The binder, an antibody Fv, covers a surface of the tail terminator protein where acidic side chains border a hydrophobic patch near the C-terminus. Every structure and binding effect described here is computed, not measured.

Target sequence: MTDIKARERSAERKEFLGALLTTAIEGGVNYWAQVVEYKWDCDEPYAVLVDCEEAEEDEPERLLVDLDVIARGINKIASGEVGFYNMGYEGDSNTRMLVLNRTNGTDDRLGDYDALDADAVVQVGLFGEIVFG

Starting antibody: VH: QVQLQQSGPRLVRPSQTLSLTCAISGDSITRARRAWSWIRQSPSRGLEWLGRTTVGGRGKNYYAVSVKSRITVNPDTSRNQFTLQLNSVTPEDTALYYCAREKLRPGDHYYFDYWGQGTLVTVSS VL: QSALTQPASVSGSPGQSITISCTGTSSDIGYYDSVSWYQQHPDKAPKVLLYDVSKRASGVSSRFSGSKSGNTASLTISGLQAEDQADYHCSSDSLDPLLVFGGGTKLTVL

In silico complex, binder last:
């Protein structure tokens, strides 16, 4: 099998991950990042961020946030590998995100996600941990 | 420009605690995506990462397995510096000690982008 | 010590290209793109040359390039100059151990 097809995501999965990306970029990351490129209305949405602490440098690093970054972040949070707290919700934030991740957001009985959750997903997807905030 | 300036004693007796300080200028120890670490170098072992501290985010310390039971790395945000304490030293701990700044990369790993000048510490009676 | 394996020494003449290898395992270099390279002149602290396998640090000459294939990362120095004579160290950041260095390679410019 030399022609390996890239693992394809379902439309439902892409929609869930895309909504997390959009929520993070439009509401979550602005306190630590500048959004320098953003495409949301397509099958493969993405953003390019610059860390605000590096924005004044000659060639600041460009941080790509695509669906792979979002998936990596939500999966690590859902597994409990990276813990976090969102004060806007009672109960365990990791468990809430596990249920949302497992169901592509269709089971929100423990609460939906918000901009703080989406920001955590981006940071964990990029850096393996929450480094800002 | 970022500079790391090391200080501390160069001679330590066996069984005592080795303590070194690294002062940071041109950067803040509280900035995100930085970690602050100690590395040592000897002819027999080469470069050996000892441990790191972070202040941003969740503020975690990580230590190499070989020294984990004896090492502490502490940040001091008020003085913009960090310290190494290595307990119960033996002559095997004789080495050139460096502090360094680590920069966090996308993909959850670090590299050392600035190093201190080095401090040769001899453990001898 | 789960050190990365480097040749103890390499040599070359001015103007030539040389390559220094750094070999790990499928669970570190083979899996992660976290290899960094450091240059160390005698009695000086190391200085970063490359990170993320192939990215040059600020101010580093384009004569320095990096790559990896399988479990081996490579540093290539083209247009060798006398001031390139130094020790060269690779490192890899992986889950366990967190960070390791290679044994170092002494480059001699003849």
């Amino acid at each position: 099998m030399t022609d390996i097809k890239a693992r394809e995501r379902s439309a439902e999965r892409k929609e869930f991950l895309g909504a997390l990306l959009t929520t993070a970029i439009e509401g979550g990351v602005n306190y630590w990042a500048q959004v320098v490129e953003y495409k949301w209305d397509c099958d493969e949405p993405y953003a390019v961020l610059v860390d605000c602490e590096e924005a004044e440098e000659d060639e600041p690093e460009r941080l790509l946030v695509d669906l792979d970054v979002i998936a990596r972040g939500i999966n690590k949070i859902a597994s409990g590998e990276v813990g976090f707290y969102n004060m806007g919700y009672e109960g365990d934030s990791n468990t809430r995100m596990l249920v949302l991740n497992r169901t592509n957001g269709t089971d929100d009985r423990l609460g939906d996600y918000d901009a703080l959750d989406a920001d955590a997903v981006v940071q964990v997807g990029l850096f393996g941990e929450i480094v800002f905030g | 420009q970022v500079q790391l300036q090391q200080s501390g004693p160069r001679l330590v007796r066996p069984s005592q605690t080795l303590s070194l300080t690294c002062a940071i200028s041109g950067d803040s120890i509280t900035r995100a995506r930085r970690a602050w670490s100690w590395i040592r170098q000897s002819p027999s072992r080469g470069l050996e990462w000892l441990g790191r501290t972070t202040v941003g985010g969740r503020g975690k310390n990580y230590y190499a397995v070989s020294v984990k039971s004896r090492i502490t790395v502490n940040p001091d945000t008020s003085r913009n510096q960090f310290t190494l304490q290595l307990n119960s030293v033996t002559p095997e701990d004789t080495a050139l000690y460096y502090c360094a700044r680590e920069k966090l990369r996308p993909g959850d790993h670090y590299y050392f982008d600035y190093w201190g000048q080095g401090t040769l510490v001899t453990v001898s009676s | 010590q789960s050190a990365l394996t480097q040749p103890a020494s390499v040599s070359g003449s001015p103007g030539q290209s040389i390559t220094i290898s750094c070999t790990g395992t499928s669970s570190d270099i083979g899996y992660y793109d976290s290899v960094s390279w450091y240059q160390q002149h005698p009695d000086k602290a190391p200085k970063v040359l490359l990170y993320d396998v192939s990215k040059r640090a600020s101010g580093v000459s384009s004569r320095f390039s990096g790559s990896k294939s399988g479990n081996t990362a490579s540093l290539t120095i083209s247009g060798l100059q006398a001031e390139d004579q130094a020790d060269y160290h690779c490192s890899s950041d992986s889950l366990d151990p967190l960070l390791v260095f290679g044994g170092g390679t002494k480059l001699t410019v003849l």

H: and L: mark the antibody's heavy and light chains, each numbered sequentially, and target residues have no prefix. At the start, H:R33 forms salt bridges with D51, E54 and E61 and lies against F127 and F132. The CDR-H3 loop covers L63, F127 and G128. Each variant is compared with the incumbent, the best design so far.

## Variant 1

Q: Would swapping the starting design for the H:P106L/H:D108Q variant improve our binder?

A: No, a large setback is predicted. In the starting CDR-H3, H:P106 rests against E61 and L63, and H:D108 against F127 and G128. The variant cannot be placed reliably on the target, so its contacts are unknown. Losing proline may loosen the loop, but either mutation could be responsible.

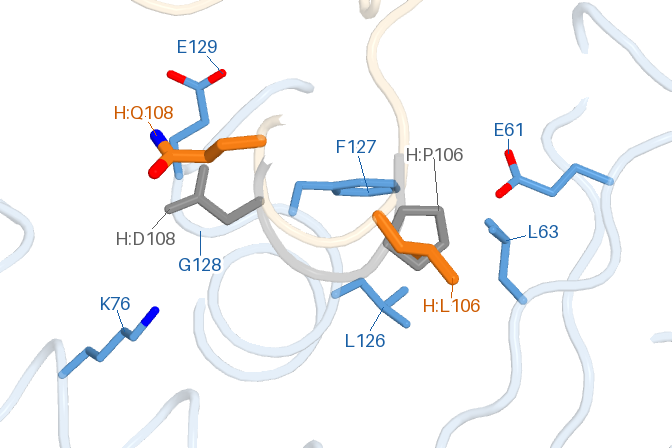
H:P106L/H:D108Q near E61, L63, F127 and G128, with old side chains gray, new ones orange and target residues blue. Dashes in these pictures mark polar contacts in a single prediction; some don't hold up in repeat predictions, and the text doesn't count them.

## Variant 2

Q: What is your verdict on H:R105M/H:D108E: a help, a hindrance, or neither?

A: A predicted help, and this becomes the incumbent. H:M105 gives up arginine's salt bridge to E61 but still lies against that residue. H:E108 keeps the contacts with F127 and G128 and adds a salt bridge to K76, plausibly because glutamate reaches farther than aspartate. H:R33 also gains contact with V131. Neither mutation can be credited alone.

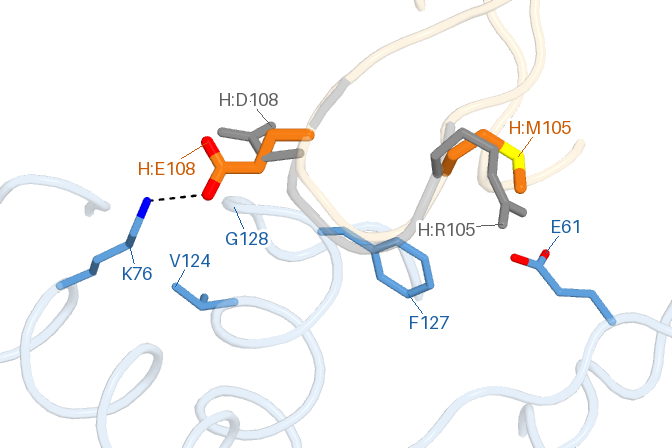
H:R105M/H:D108E with target residues E61, K76, F127 and G128.

## Variant 3

Q: Would H:G57N/L:L95G make the binder better?

A: Probably, yes: predicted binding improves, and both mutations carry forward. In the incumbent, H:G57 in CDR-H2 only grazes I130 and V131, and the asparagine replacing it finds no lasting partner. Neither L:L95 nor L:G95, in CDR-L3, holds a contact with the target. The contacts do not explain this gain.

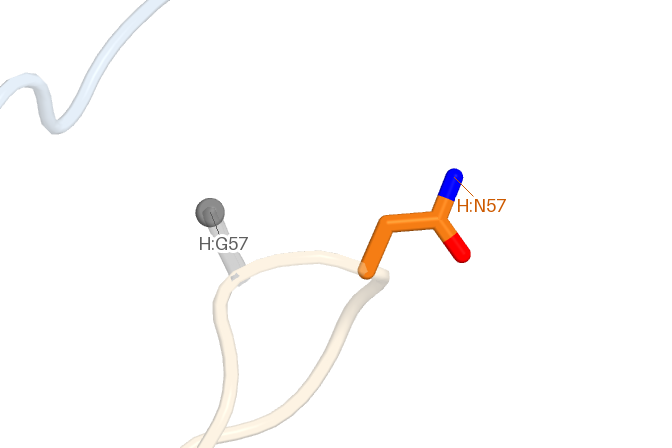
H:G57N, with the old binder laid onto the new pose and no target residue near enough to draw.

## Variant 4

Q: Can you say whether H:R58N/H:L104R raises binding?

A: It doesn't; it sharply lowers predicted binding. In the incumbent, H:R58 in CDR-H2 brushes I130, while H:L104 in CDR-H3 sits against F127. No dependable complex emerges for the variant. A charged side chain may be a poor substitute for leucine beside that aromatic ring, though this pair alone cannot establish it.

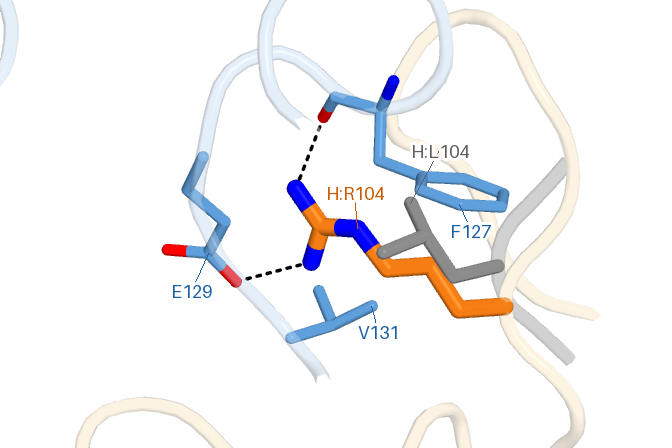
H:L104R with target residues F127, E129 and V131.

## Variant 5

Q: Might you tell me whether H:K103E/H:L104H makes this a weaker binder?

A: Yes, a far weaker one in the prediction. The mutations replace the CDR-H3 lysine that pairs with E54 and the leucine beside F127, and the variant's placement is uncertain. Glutamate would be expected to repel E54, and histidine is more polar than leucine, so both may contribute.

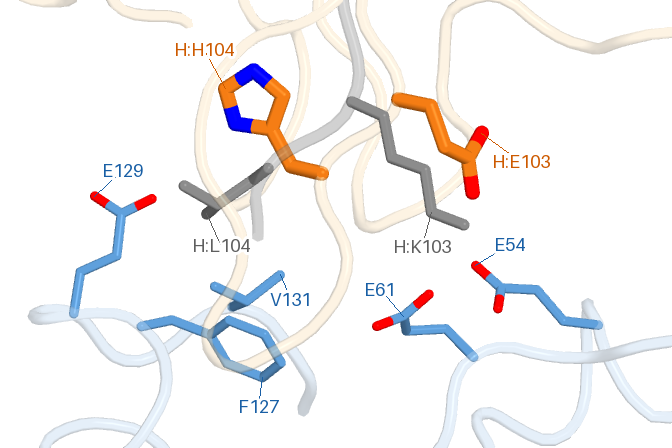
H:K103E/H:L104H laid onto the earlier pose, with E54, E61 and F127.

## Variant 6

Q: Will H:R58N alone let the binder engage the target more strongly?

A: No, about as strongly by prediction, so the incumbent stays. A glancing contact with I130 gives way to a hydrogen bond with E129, for no clear net benefit. Since this mutation is tolerated alone, H:L104R becomes the likelier cause of the loss in variant 4.

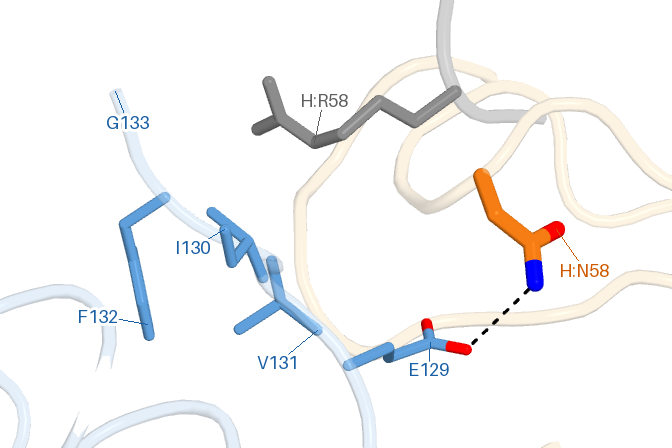
H:R58N with target residues E129, I130 and V131.

## Variant 7

Q: Would trading the incumbent for H:R58Y/H:P106L improve our binder?

A: No, the computed result is a large setback. H:R58 has only its light touch on I130 to lose, whereas H:P106 nestles against L63 and F127. The variant has no trustworthy binding geometry. Both variants containing H:P106L fare badly, which suggests that proline's compact, rigid ring matters here, although the mutation is not tested alone.

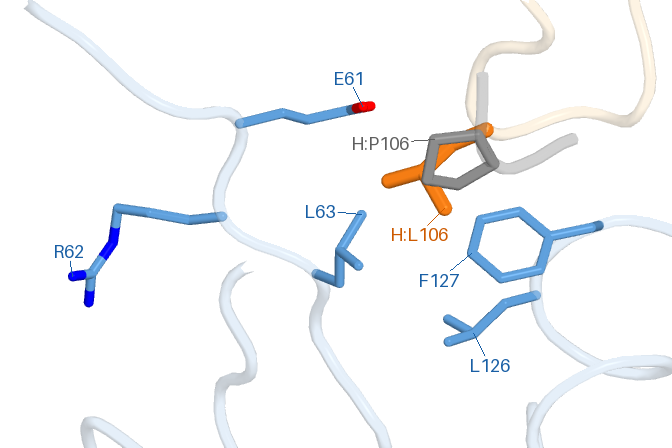
H:P106L with target residues E61, L63, L126 and F127.

## Variant 8

Q: How would you judge H:R34L: a help, a hindrance, or neither?

A: A help to modelled binding, giving a new incumbent. H:R34 in CDR-H1 forms a salt bridge with E54 at this stage, while leucine makes no persistent target contact. Elsewhere, H:A32 gains a backbone hydrogen bond to E53, H:R33 settles against D51 and leaves V131, and H:N57 hydrogen-bonds to the backbone of G133. The benefit may therefore be indirect, with a better fit elsewhere outweighing the lost salt bridge.

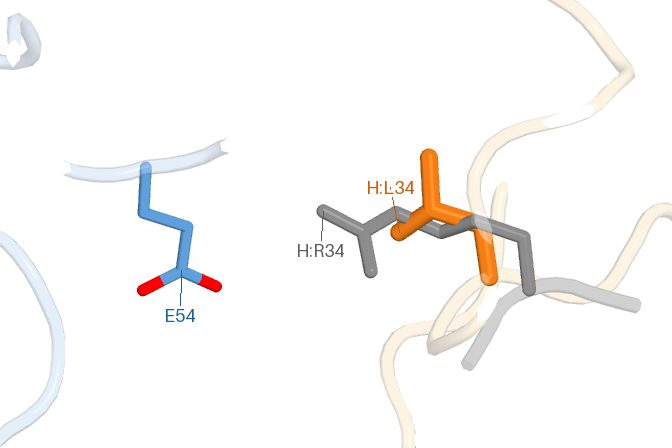
H:R34L with target residue E54.

## Variant 9

Q: Would H:K103R/H:E108P make for a better binder?

A: Probably, yes: the prediction improves, and both mutations join the incumbent. H:R103 preserves the salt bridge to E54. H:P108 still lies against F127 and G128 but gives up the bridge to K76. Proline may stiffen CDR-H3 in a useful shape, and arginine may pair better with the carboxylate, but their contributions cannot be separated.

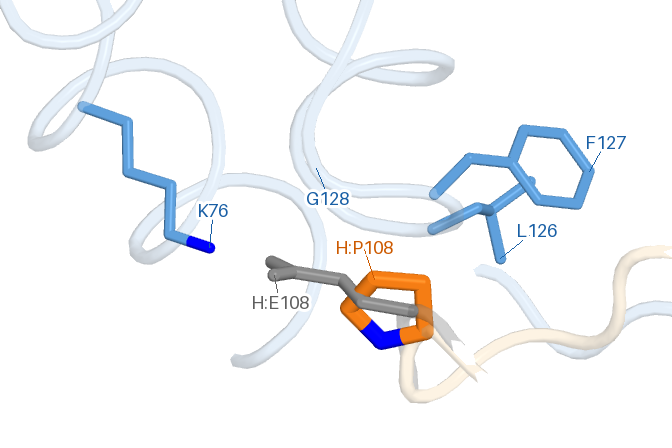
H:E108P with target residues K76, L126, F127 and G128.

## Variant 10

Q: Would you say H:R33K/H:L104G raises binding?

A: It doesn't; computed binding falls steeply. In the incumbent, H:R33 in CDR-H1 bridges to D51 and E54 while leaning on F127 and F132, and H:L104 also meets F127. The variant's contacts cannot be assigned. Lysine keeps the charge but lacks arginine's flat guanidinium group, and glycine removes leucine's side chain, so either could weaken the fit around F127.

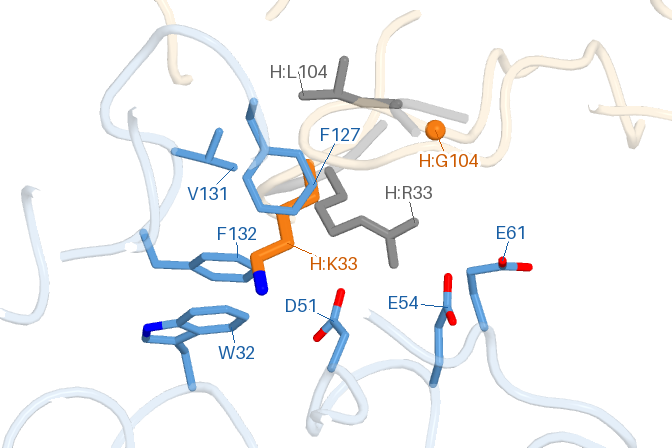
H:R33K/H:L104G laid onto the earlier pose, with D51, E54, F127 and F132.

## Variant 11

Q: I wonder, does H:R33H/H:Y110R make this a weaker binder?

A: Yes, it is expected to be much weaker. Histidine is shorter than arginine and mostly neutral, so it probably cannot maintain the bridges to D51 and E54. H:Y110 in CDR-H3 only skims E129, though it could help support the loop. Without a reliable model of this complex, both explanations remain tentative.

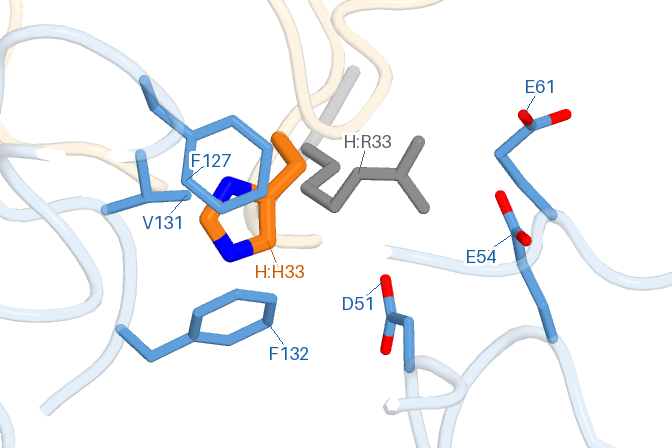
H:R33H laid onto the earlier pose, with D51, E54, F127 and F132.

## Variant 12

Q: Will H:R103H/L:K55R let the binder hold the target more strongly?

A: No, far less strongly, as modelled. The incumbent pairs H:R103 with E54, and L:K55 in CDR-L2 with E61. The variant finds no convincing position on the target. The light-chain mutation conserves charge while histidine largely loses it, making H:R103H the more natural suspect, though an unproven one.

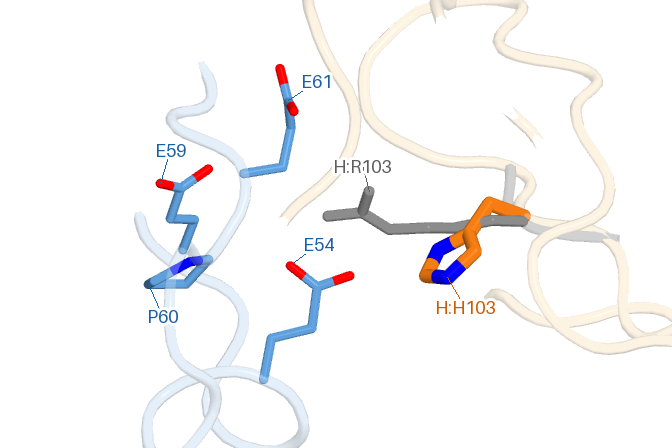
H:R103H laid onto the earlier pose, with E54, E59, P60 and E61.

## Variant 13

Q: Would replacing the incumbent with H:R33K/H:R58L be an improvement?

A: No, it is a major predicted setback. H:R58 now lies along E129 and V131, and H:R33 still links D51 and E54 with F127 and F132. Where their replacements sit is unresolved. This second loss with H:K33 suggests that positive charge alone is insufficient there, although H:R58L may also carry a cost.

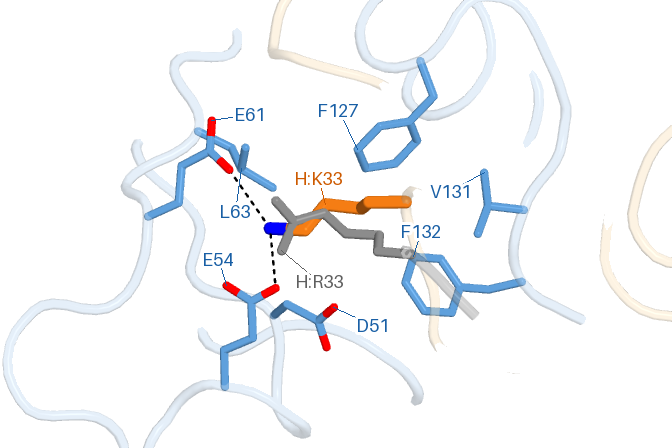
H:R33K with target residues D51, E54, F127 and F132.

## Variant 14

Q: Is H:R33Y/H:N57D a help, a hindrance, or neither?

A: A severe hindrance to predicted binding. Tyrosine could in principle meet F127 and F132, but it cannot reproduce arginine's salt bridges. H:N57D replaces the amide that bonds to the G133 backbone with a negative charge near an acidic surface. Both are inferences, since the variant yields no credible bound arrangement.

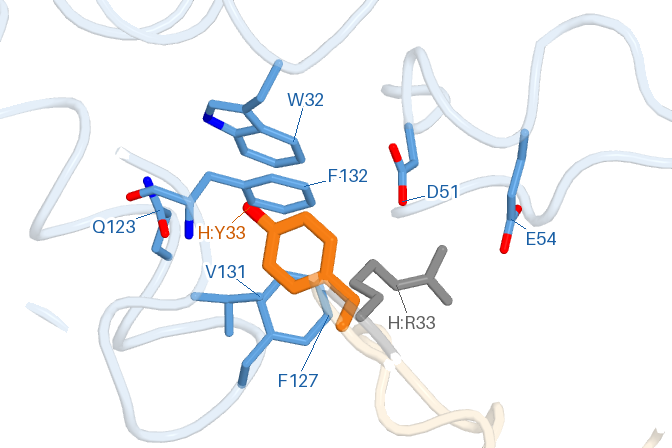
H:R33Y laid onto the earlier pose, with D51, E54, F127 and F132.

## Variant 15

Q: Would H:H109Y make the binder better?

A: Probably not; the prediction looks worse, and the incumbent stays. Neither histidine nor tyrosine at this CDR-H3 position keeps in contact with the target, so the contacts leave the loss unexplained.

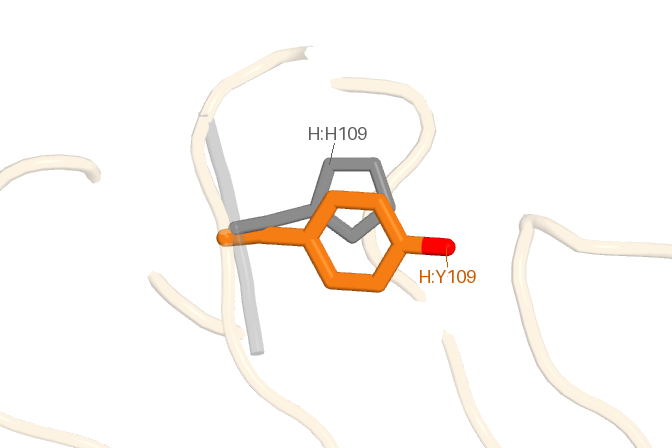
H:H109Y, with no target residue close enough to draw.

## The resulting design

The best design overall is variant 9, predicted to bind far better than the start, with a confidently modelled interface. Relative to the starting antibody, it carries H:R34L/H:G57N/H:K103R/H:R105M/H:D108P/L:L95G.

Final antibody: VH: QVQLQQSGPRLVRPSQTLSLTCAISGDSITRARLAWSWIRQSPSRGLEWLGRTTVGNRGKNYYAVSVKSRITVNPDTSRNQFTLQLNSVTPEDTALYYCARERLMPGPHYYFDYWGQGTLVTVSS VL: QSALTQPASVSGSPGQSITISCTGTSSDIGYYDSVSWYQQHPDKAPKVLLYDVSKRASGVSSRFSGSKSGNTASLTISGLQAEDQADYHCSSDSGDPLLVFGGGTKLTVL

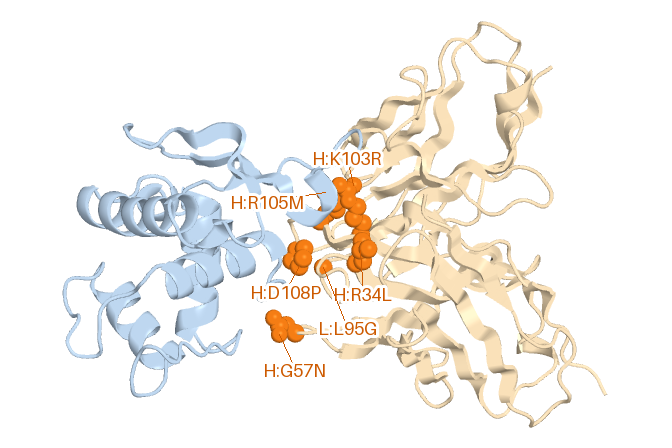
The whole final complex, with the target pale blue, the binder pale orange and side chains that differ from the start as orange spheres.

## What this target wants

The predictions favor well-placed positive charges facing the target's acids. H:R33 appears central, joining D51 and E54 while touching F127 and F132. H:R103 pairs with E54, as lysine also can, while H:R31 meets E53 and E57, and L:K55 and L:Y51 engage E61. Yet some salt bridges are dispensable: those of H:R34, H:R105 and H:E108 all disappear in improved variants.

Around L63, L126 and F127, the predictions favor a nonpolar, probably rigid CDR-H3 tip built from H:L104, H:P106 and H:P108, with H:M105 alongside against E61. Hydrogen bonds involving backbone atoms complete the fit, linking H:G107 to L126, H:A32 to E53 and H:N57 to G133.

They disfavor replacing H:R33, even with lysine, removing the positive charge of H:R103, exchanging H:L104 for a polar residue or glycine, and making H:P106L. These warnings all come from paired mutations, so they rest on recurring patterns. H:H109Y is disfavored on its own, a reminder that a residue can affect predicted binding without a stable contact to the target.